Reading an antibody interface on a Salinicoccus Ig-like domain, edit by edit

The target is a bacterial Ig-like domain-containing protein from Salinicoccus, and the binder is an antibody Fv, a heavy and a light variable domain. Every structure and every binding outcome here is computed by a structure prediction model, which judges the interface it has modelled; nothing was measured.

Target sequence: MMLISGCGGQKDTVILSEPVPYQSLPAHAEGIFMALEEDIFYGTPEKMHVTLLNDSREVYHYGAYYQLEYKKDGMWHIVPYRENIFAKYPDFKNTGKLLEPNEGIEQNYLPEDLDLKLAPGNYRLVKTFIHSSDDYTVSVAVPFTIR

Starting antibody, heavy then light: VH: DVQLQESGPSLVKPSQTLSLTCSVTGDSSGNRQLSWIRKFPGNRLEYMGFVDSKGKIYYNPSLKSRISITRDTSKNQYYLDLNSVTTEDTATYYCANRFLSYWGQGTLVTVSA VL: DIVLTQSPATLSVTPGNSVSLSCRASQSVRKRLHWYQQKSHESPRLLIKYRDTLDSGIPSRFSGSGSGTDFTLSINSVETEDFGMYFCQQSKSDSTTFGGGTKLEIK

Residues are numbered sequentially along each chain, not by an antibody scheme.

The site on the target is a patch of strands with loops beside it. Its nonpolar part includes F33, A35, L36 and L53. Around that sit many acids: E37, E38, D39, D55, E103 and E106. The starting antibody mirrors this layout. Light Y50 lies on F33, A35 and T51, and heavy F99 lies on L53, E103 and G104. Light R30, K31, R32 and R51 all form salt bridges with target acids. Each variant below is compared with the parent, the best design so far, and an edit is carried forward only when the variant replaces the parent.

Is heavy F99Y a gain-of-affinity substitution? F99 is in CDR-H3, packed against target L53, E103 and G104. No, predicted affinity is about unchanged, and the parent stays. Y99 still packs on L53 and G104 and adds an H-bond to the backbone of G104, while heavy N97 loses its H-bond to D55. Tyrosine keeps the aromatic ring, which probably explains why so little shifts.

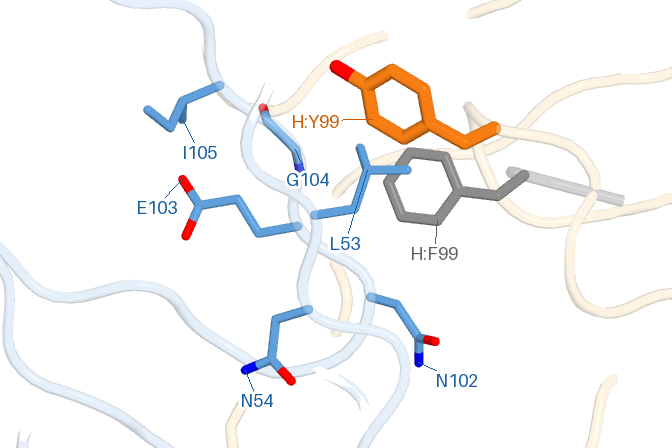
Heavy F99Y with target residues L53, E103 and G104 nearby; the old side chain is gray, the new one orange and the target blue. Each close-up shows one of several predicted models, with close polar atoms joined by dashes; the description keeps to bonds found in a majority of the models.

Would ordering heavy G26Y together with light Y50D give me a better binder than I have now? Heavy G26, in CDR-H1, only brushes target R57. Light Y50, in CDR-L2, packs on F33, A35 and T51. No, the prediction is a much worse binder, and the parent stays. The model no longer places the antibody on the target with confidence, so there are no new contacts to trust. A small, charged aspartate is a likely misfit against F33 and A35, though the pair can't be separated here.

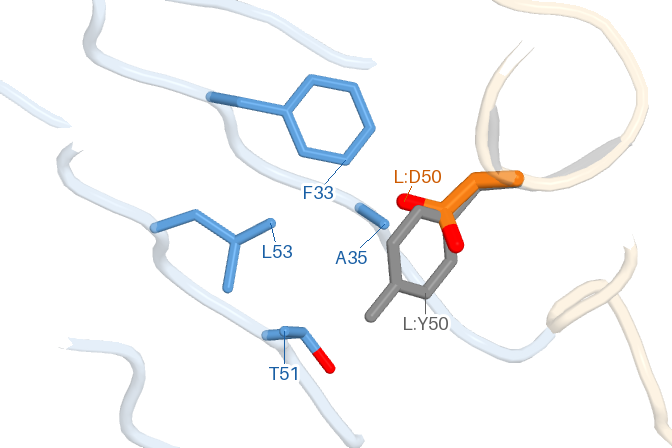
Light Y50D, laid onto the earlier design's pose, with target residues F33, A35, T51 and L53.

Do heavy S101G and heavy Y102L reduce the binder's affinity for the target? Both are in CDR-H3. S101 makes an H-bond to target D55, and Y102 lightly touches D55 and N102. Yes, predicted affinity decreases, and the parent stays. G101 has no lasting contact and L102 only grazes N102. Heavy N97 also loses its H-bond to D55. Losing polar partners for D55 is a plausible cause, but the two edits share the blame.

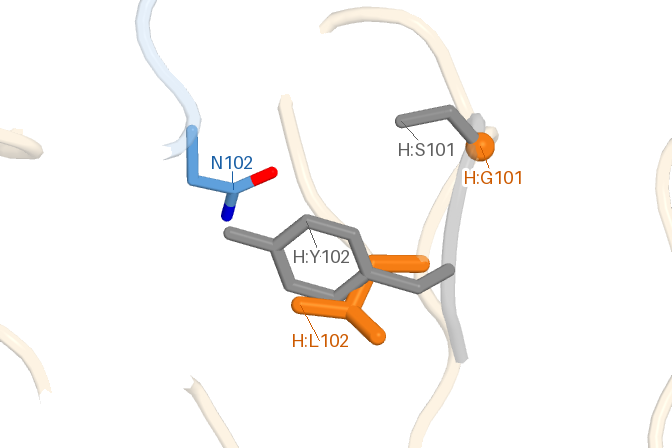
Heavy S101G and Y102L, with the old binder laid onto the new pose, near target residue N102.

Would it be possible for you to tell me how binding shifts, if at all, with the variant carrying heavy F99L and light R51Y? F99 packs on target L53, E103 and G104, while R51, in CDR-L2, forms a salt bridge with D39. Predicted binding shifts sharply downward, and the parent stays. The modelled complex is too uncertain to yield contacts. One edit removes an aromatic ring and the other a positive charge facing an acid; either loss could matter, and this variant doesn't say which.

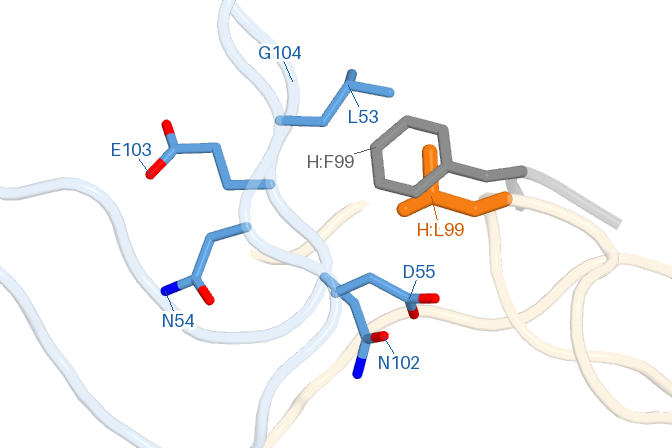
Heavy F99L with target residues L53, D55, N102, E103 and G104.

Estimate whether heavy F99Y plus light K31L improves, impairs, or maintains predicted binding. F99 has the contacts described above. K31, in CDR-L1, packs on target E37, makes an H-bond to the backbone of L36 and forms a salt bridge with D39. Predicted binding likely improves, and this variant becomes the parent, carrying both edits. Y99 now packs on T51, L53, G104 and E106, with an H-bond to E106. L31 packs on E37, E38 and D39, and its backbone H-bonds with that of E37. Since F99Y alone leaves the prediction level, the gain seems to need K31L, alone or in concert with Y99. The model apparently does not need a lysine here, perhaps because other basic residues already face these acids.

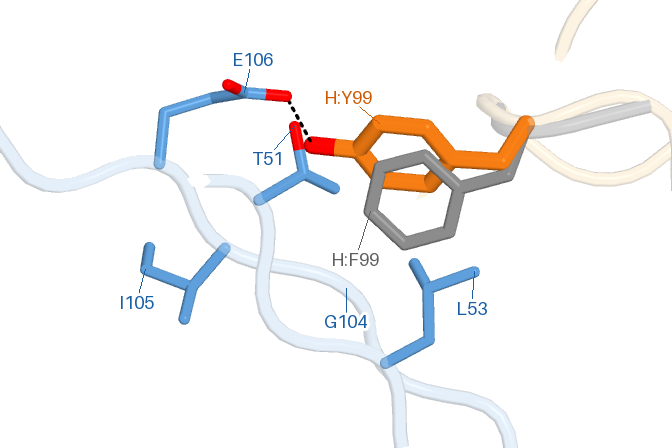
Heavy F99Y, with the old binder laid onto the new pose, among target residues T51, L53, G104, I105 and E106.

What happens to binding in the variant with heavy S29P and light R32N? S29, in CDR-H1, packs on target E100. R32, in CDR-L1, packs on E37, forms salt bridges with E37 and E106, and H-bonds to H49 and T51. Predicted binding goes down, by a lot, and the parent stays. The model finds no dependable placement for the variant. Asparagine has no charge to offer the two glutamates, a likely contributor, though S29P may also play a part.

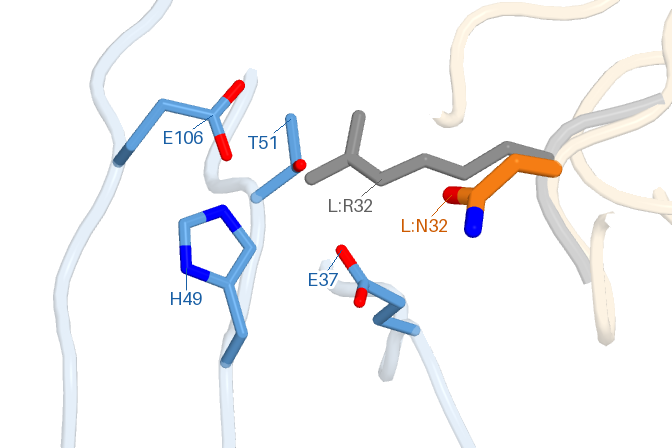
Light R32N, laid onto the earlier design's pose, with target residues E37, H49, T51 and E106.

Is light Y50H a gain-of-affinity substitution? In the current parent, Y50 packs on target F33 and A35 and H-bonds to T51. No, it greatly reduces predicted affinity, and the parent stays. Once again the modelled complex loses its certainty. This edit is alone, so the drop belongs to it. Histidine is aromatic too, but smaller and more polar, which probably suits F33 and A35 less well.

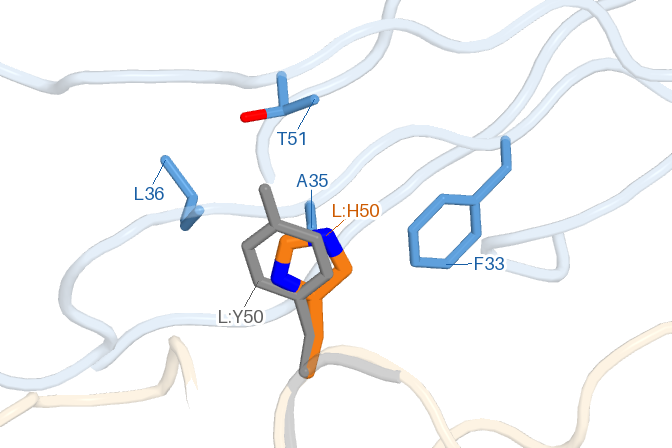
Light Y50H, laid onto the earlier design's pose, with target residues F33, A35, L36 and T51.

Would ordering heavy S29L give me a better binder than I have now? S29 packs on target E100. No, the prediction is a roughly equivalent binder, and the parent stays. L29 packs on P101 instead. One modest contact replaces another, which fits the flat result.

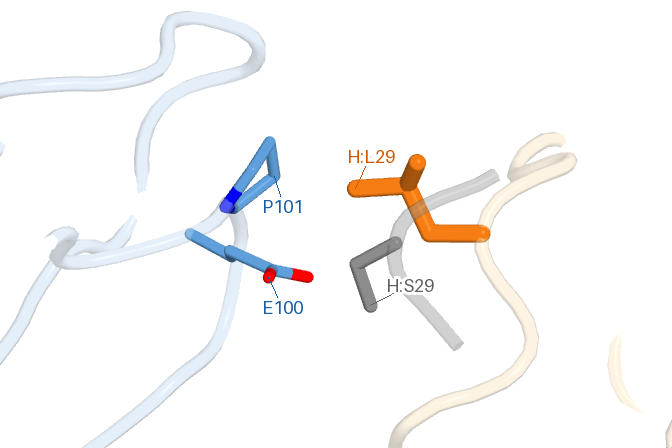
Heavy S29L with target residues E100 and P101.

Does light T53N reduce the binder's affinity for the target? T53, in CDR-L2, packs on target F33. No, predicted affinity increases, by a large margin, and N53 joins the parent. Yet N53 still packs on F33, while heavy Y99 loses its packing on T51 and light K49 its salt bridge with D55. The listed contacts don't explain the gain, so it is best taken as a result without a reason.

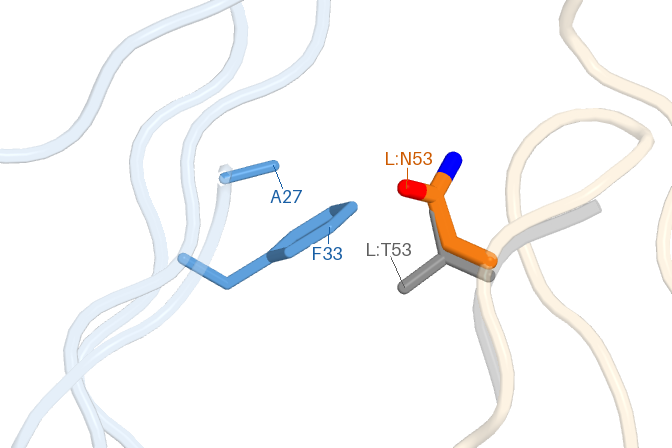
Light T53N with target residues A27 and F33.

Would it be possible for you to tell me how binding shifts, if at all, with the variant carrying heavy Q33K and light L31H? Q33, in CDR-H1, lightly touches target N102, E103 and G104. L31 packs on E37, E38 and D39, with a backbone-to-backbone H-bond to E37. Predicted binding shifts far downward, and the parent stays. No trustworthy pose emerges, so there are no contacts to explain the fall, and either edit could be responsible.

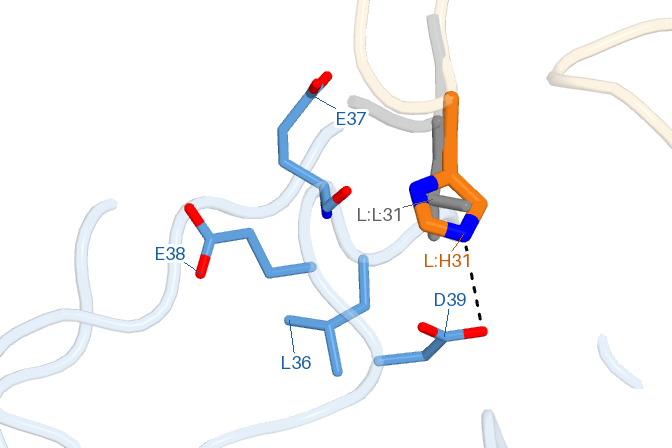
Light L31H with target residues L36, E37, E38 and D39.

Estimate whether heavy Y99H improves, impairs, or maintains predicted binding. Y99 packs on target L53 and G104 in this parent. It likely impairs predicted binding, and the parent stays. H99 keeps its packing on L53 but loses G104. A smaller, more polar ring is probably a poorer match for this spot than tyrosine.

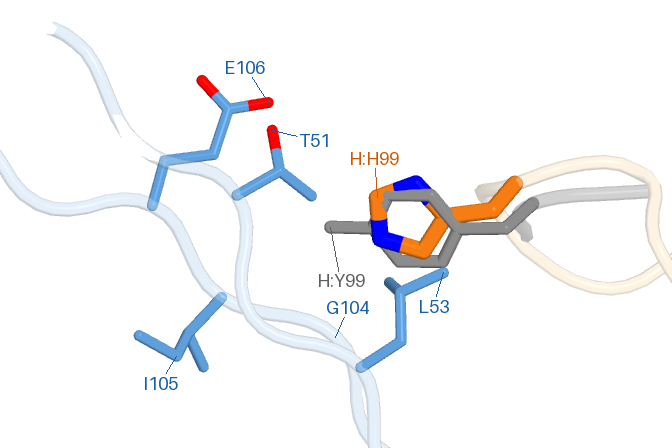
Heavy Y99H with target residues T51, L53, G104, I105 and E106.

What happens to binding in the heavy I57A variant? I57, in CDR-H2, has no lasting contact with the target. Predicted binding stays about where it is, and so does the parent. A57 makes no contact either. Heavy Y99 regains packing on T51, while heavy S29 loses its packing on P101 and its H-bond to that residue's backbone. A side chain away from the target would be expected to matter little.

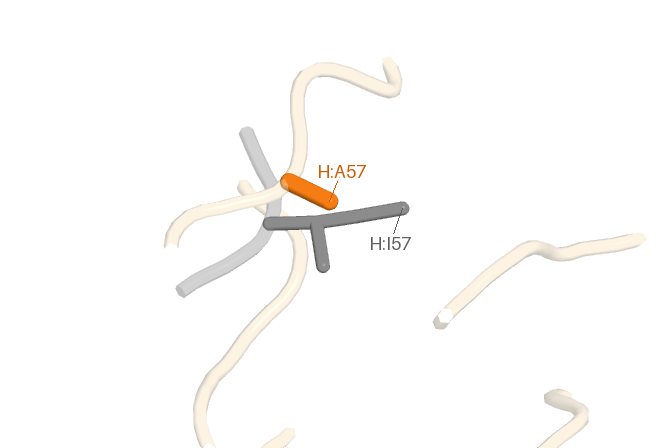
Heavy I57A, with no target residue close enough to be drawn.

Is light L54P a gain-of-affinity substitution? L54 is in CDR-L2, beside N53, but has no steady contact with the target. No, predicted affinity is about unchanged, and the parent stays. P54 is equally out of reach, and heavy Q33 picks up an H-bond to the backbone of G104. The loop apparently tolerates proline here.

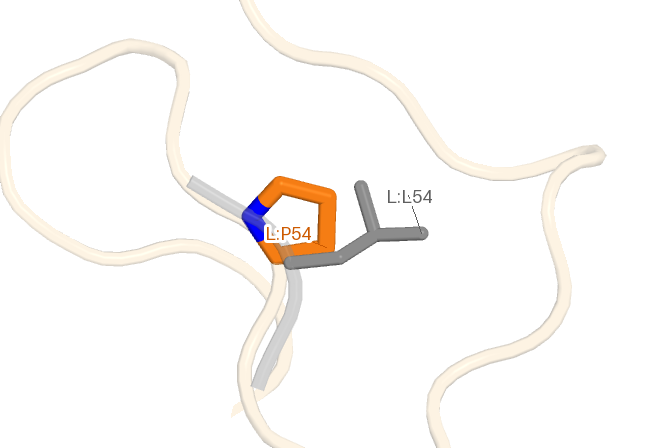
Light L54P, with no target residue close enough to be drawn.

Would ordering light Y50R give me a better binder than I have now? Y50 packs on target F33, A35 and T51 and H-bonds to T51. No, the prediction is a far worse binder, and the parent stays. The model can't settle on a reliable complex. Arginine is a large side chain, but its charge is probably unwelcome against F33 and A35.

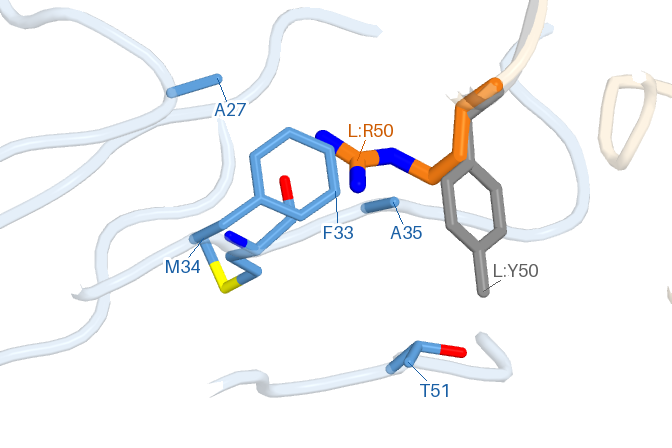
Light Y50R, laid onto the earlier design's pose, with target residues A27, F33, M34, A35 and T51.

Do heavy Q33S and light L31K reduce the binder's affinity for the target? Q33 lightly touches target N102, E103 and G104, and L31 packs on E37, E38 and D39. Yes, predicted affinity decreases greatly, and the parent stays. S33 has no steady contact. K31 regains the starting lysine's salt bridge with D39 and H-bond to the backbone of L36, yet the result is still poor. Heavy S29 also loses its contacts with P101. Serine is shorter than glutamine and may not reach, but the two edits can't be told apart.

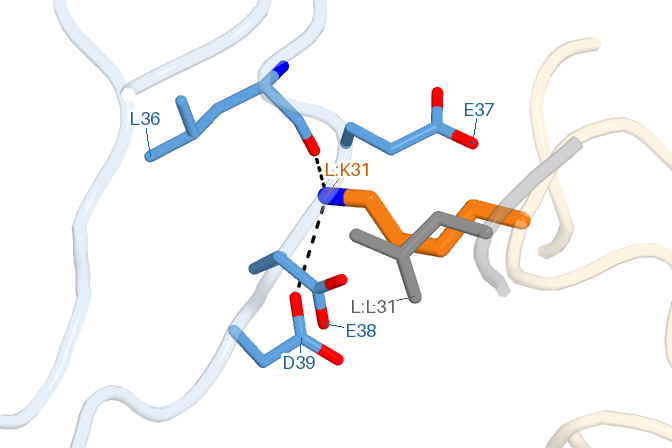
Light L31K with target residues L36, E37, E38 and D39.

Would it be possible for you to tell me how binding shifts, if at all, with the light R30G variant? R30, in CDR-L1, packs on target E37 and E38 and forms salt bridges with both. Predicted binding shifts upward, and G30 joins the parent. G30 barely meets those glutamates, but light K92, in CDR-L3, now packs on E37 and forms a salt bridge with E38, and L31 packs on L36. K92 may be making up for the lost charge.

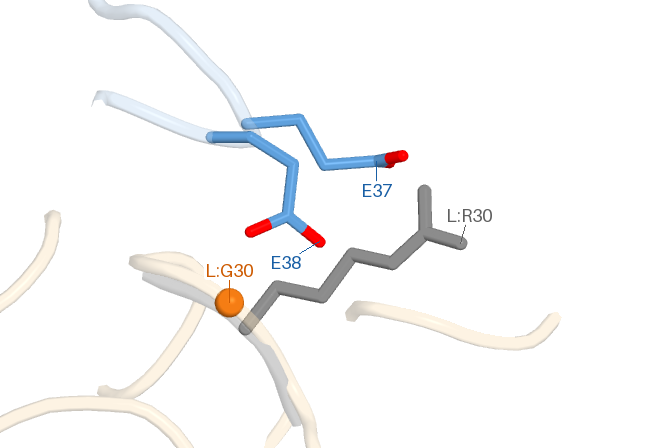
Light R30G with target residues E37 and E38.

That last parent is the best design overall. It carries heavy F99Y and light R30G, K31L and T53N, and is predicted to bind far better than the start.

Final antibody, heavy then light: VH: DVQLQESGPSLVKPSQTLSLTCSVTGDSSGNRQLSWIRKFPGNRLEYMGFVDSKGKIYYNPSLKSRISITRDTSKNQYYLDLNSVTTEDTATYYCANRYLSYWGQGTLVTVSA VL: DIVLTQSPATLSVTPGNSVSLSCRASQSVGLRLHWYQQKSHESPRLLIKYRDNLDSGIPSRFSGSGSGTDFTLSINSVETEDFGMYFCQQSKSDSTTFGGGTKLEIK

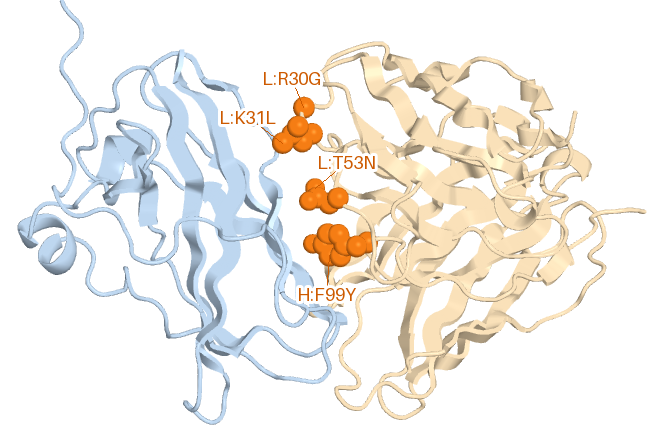
The whole final complex, target pale blue and binder pale orange, with the side chains that differ from the start as orange spheres.

So what does this target want from a binder? The predictions favor a tyrosine at light 50, over F33, A35 and T51. Histidine and arginine each fail there alone, and aspartate fails in a pair, so avoid charge or extra polarity at that spot. At heavy 99, facing L53 and G104, they favor a large aromatic: phenylalanine and tyrosine score alike when swapped alone, histidine is worse, and leucine fails alongside another edit.

The acids want basic partners, but not everywhere. In the final model light R32 pairs with E37 and E106, R51 with D39, and K92 with E38. Keeping R32 and R51 looks prudent, though each was changed only together with another residue. Light 30 does better as glycine than as arginine. Light 31 seems to favor leucine over lysine, though histidine and lysine were tried against it only alongside changes at heavy Q33. That glutamine H-bonds to the backbone of G104 in the final model, and is worth keeping until it is tested alone.

Asparagine at light 53 is strongly favored over threonine, for reasons the contacts don't show. Heavy 57 and light 54, which don't touch the target, tolerate the changes tried, as does heavy 29 with leucine. Heavy S101 and Y102 are safer left alone, since changing both together costs predicted affinity.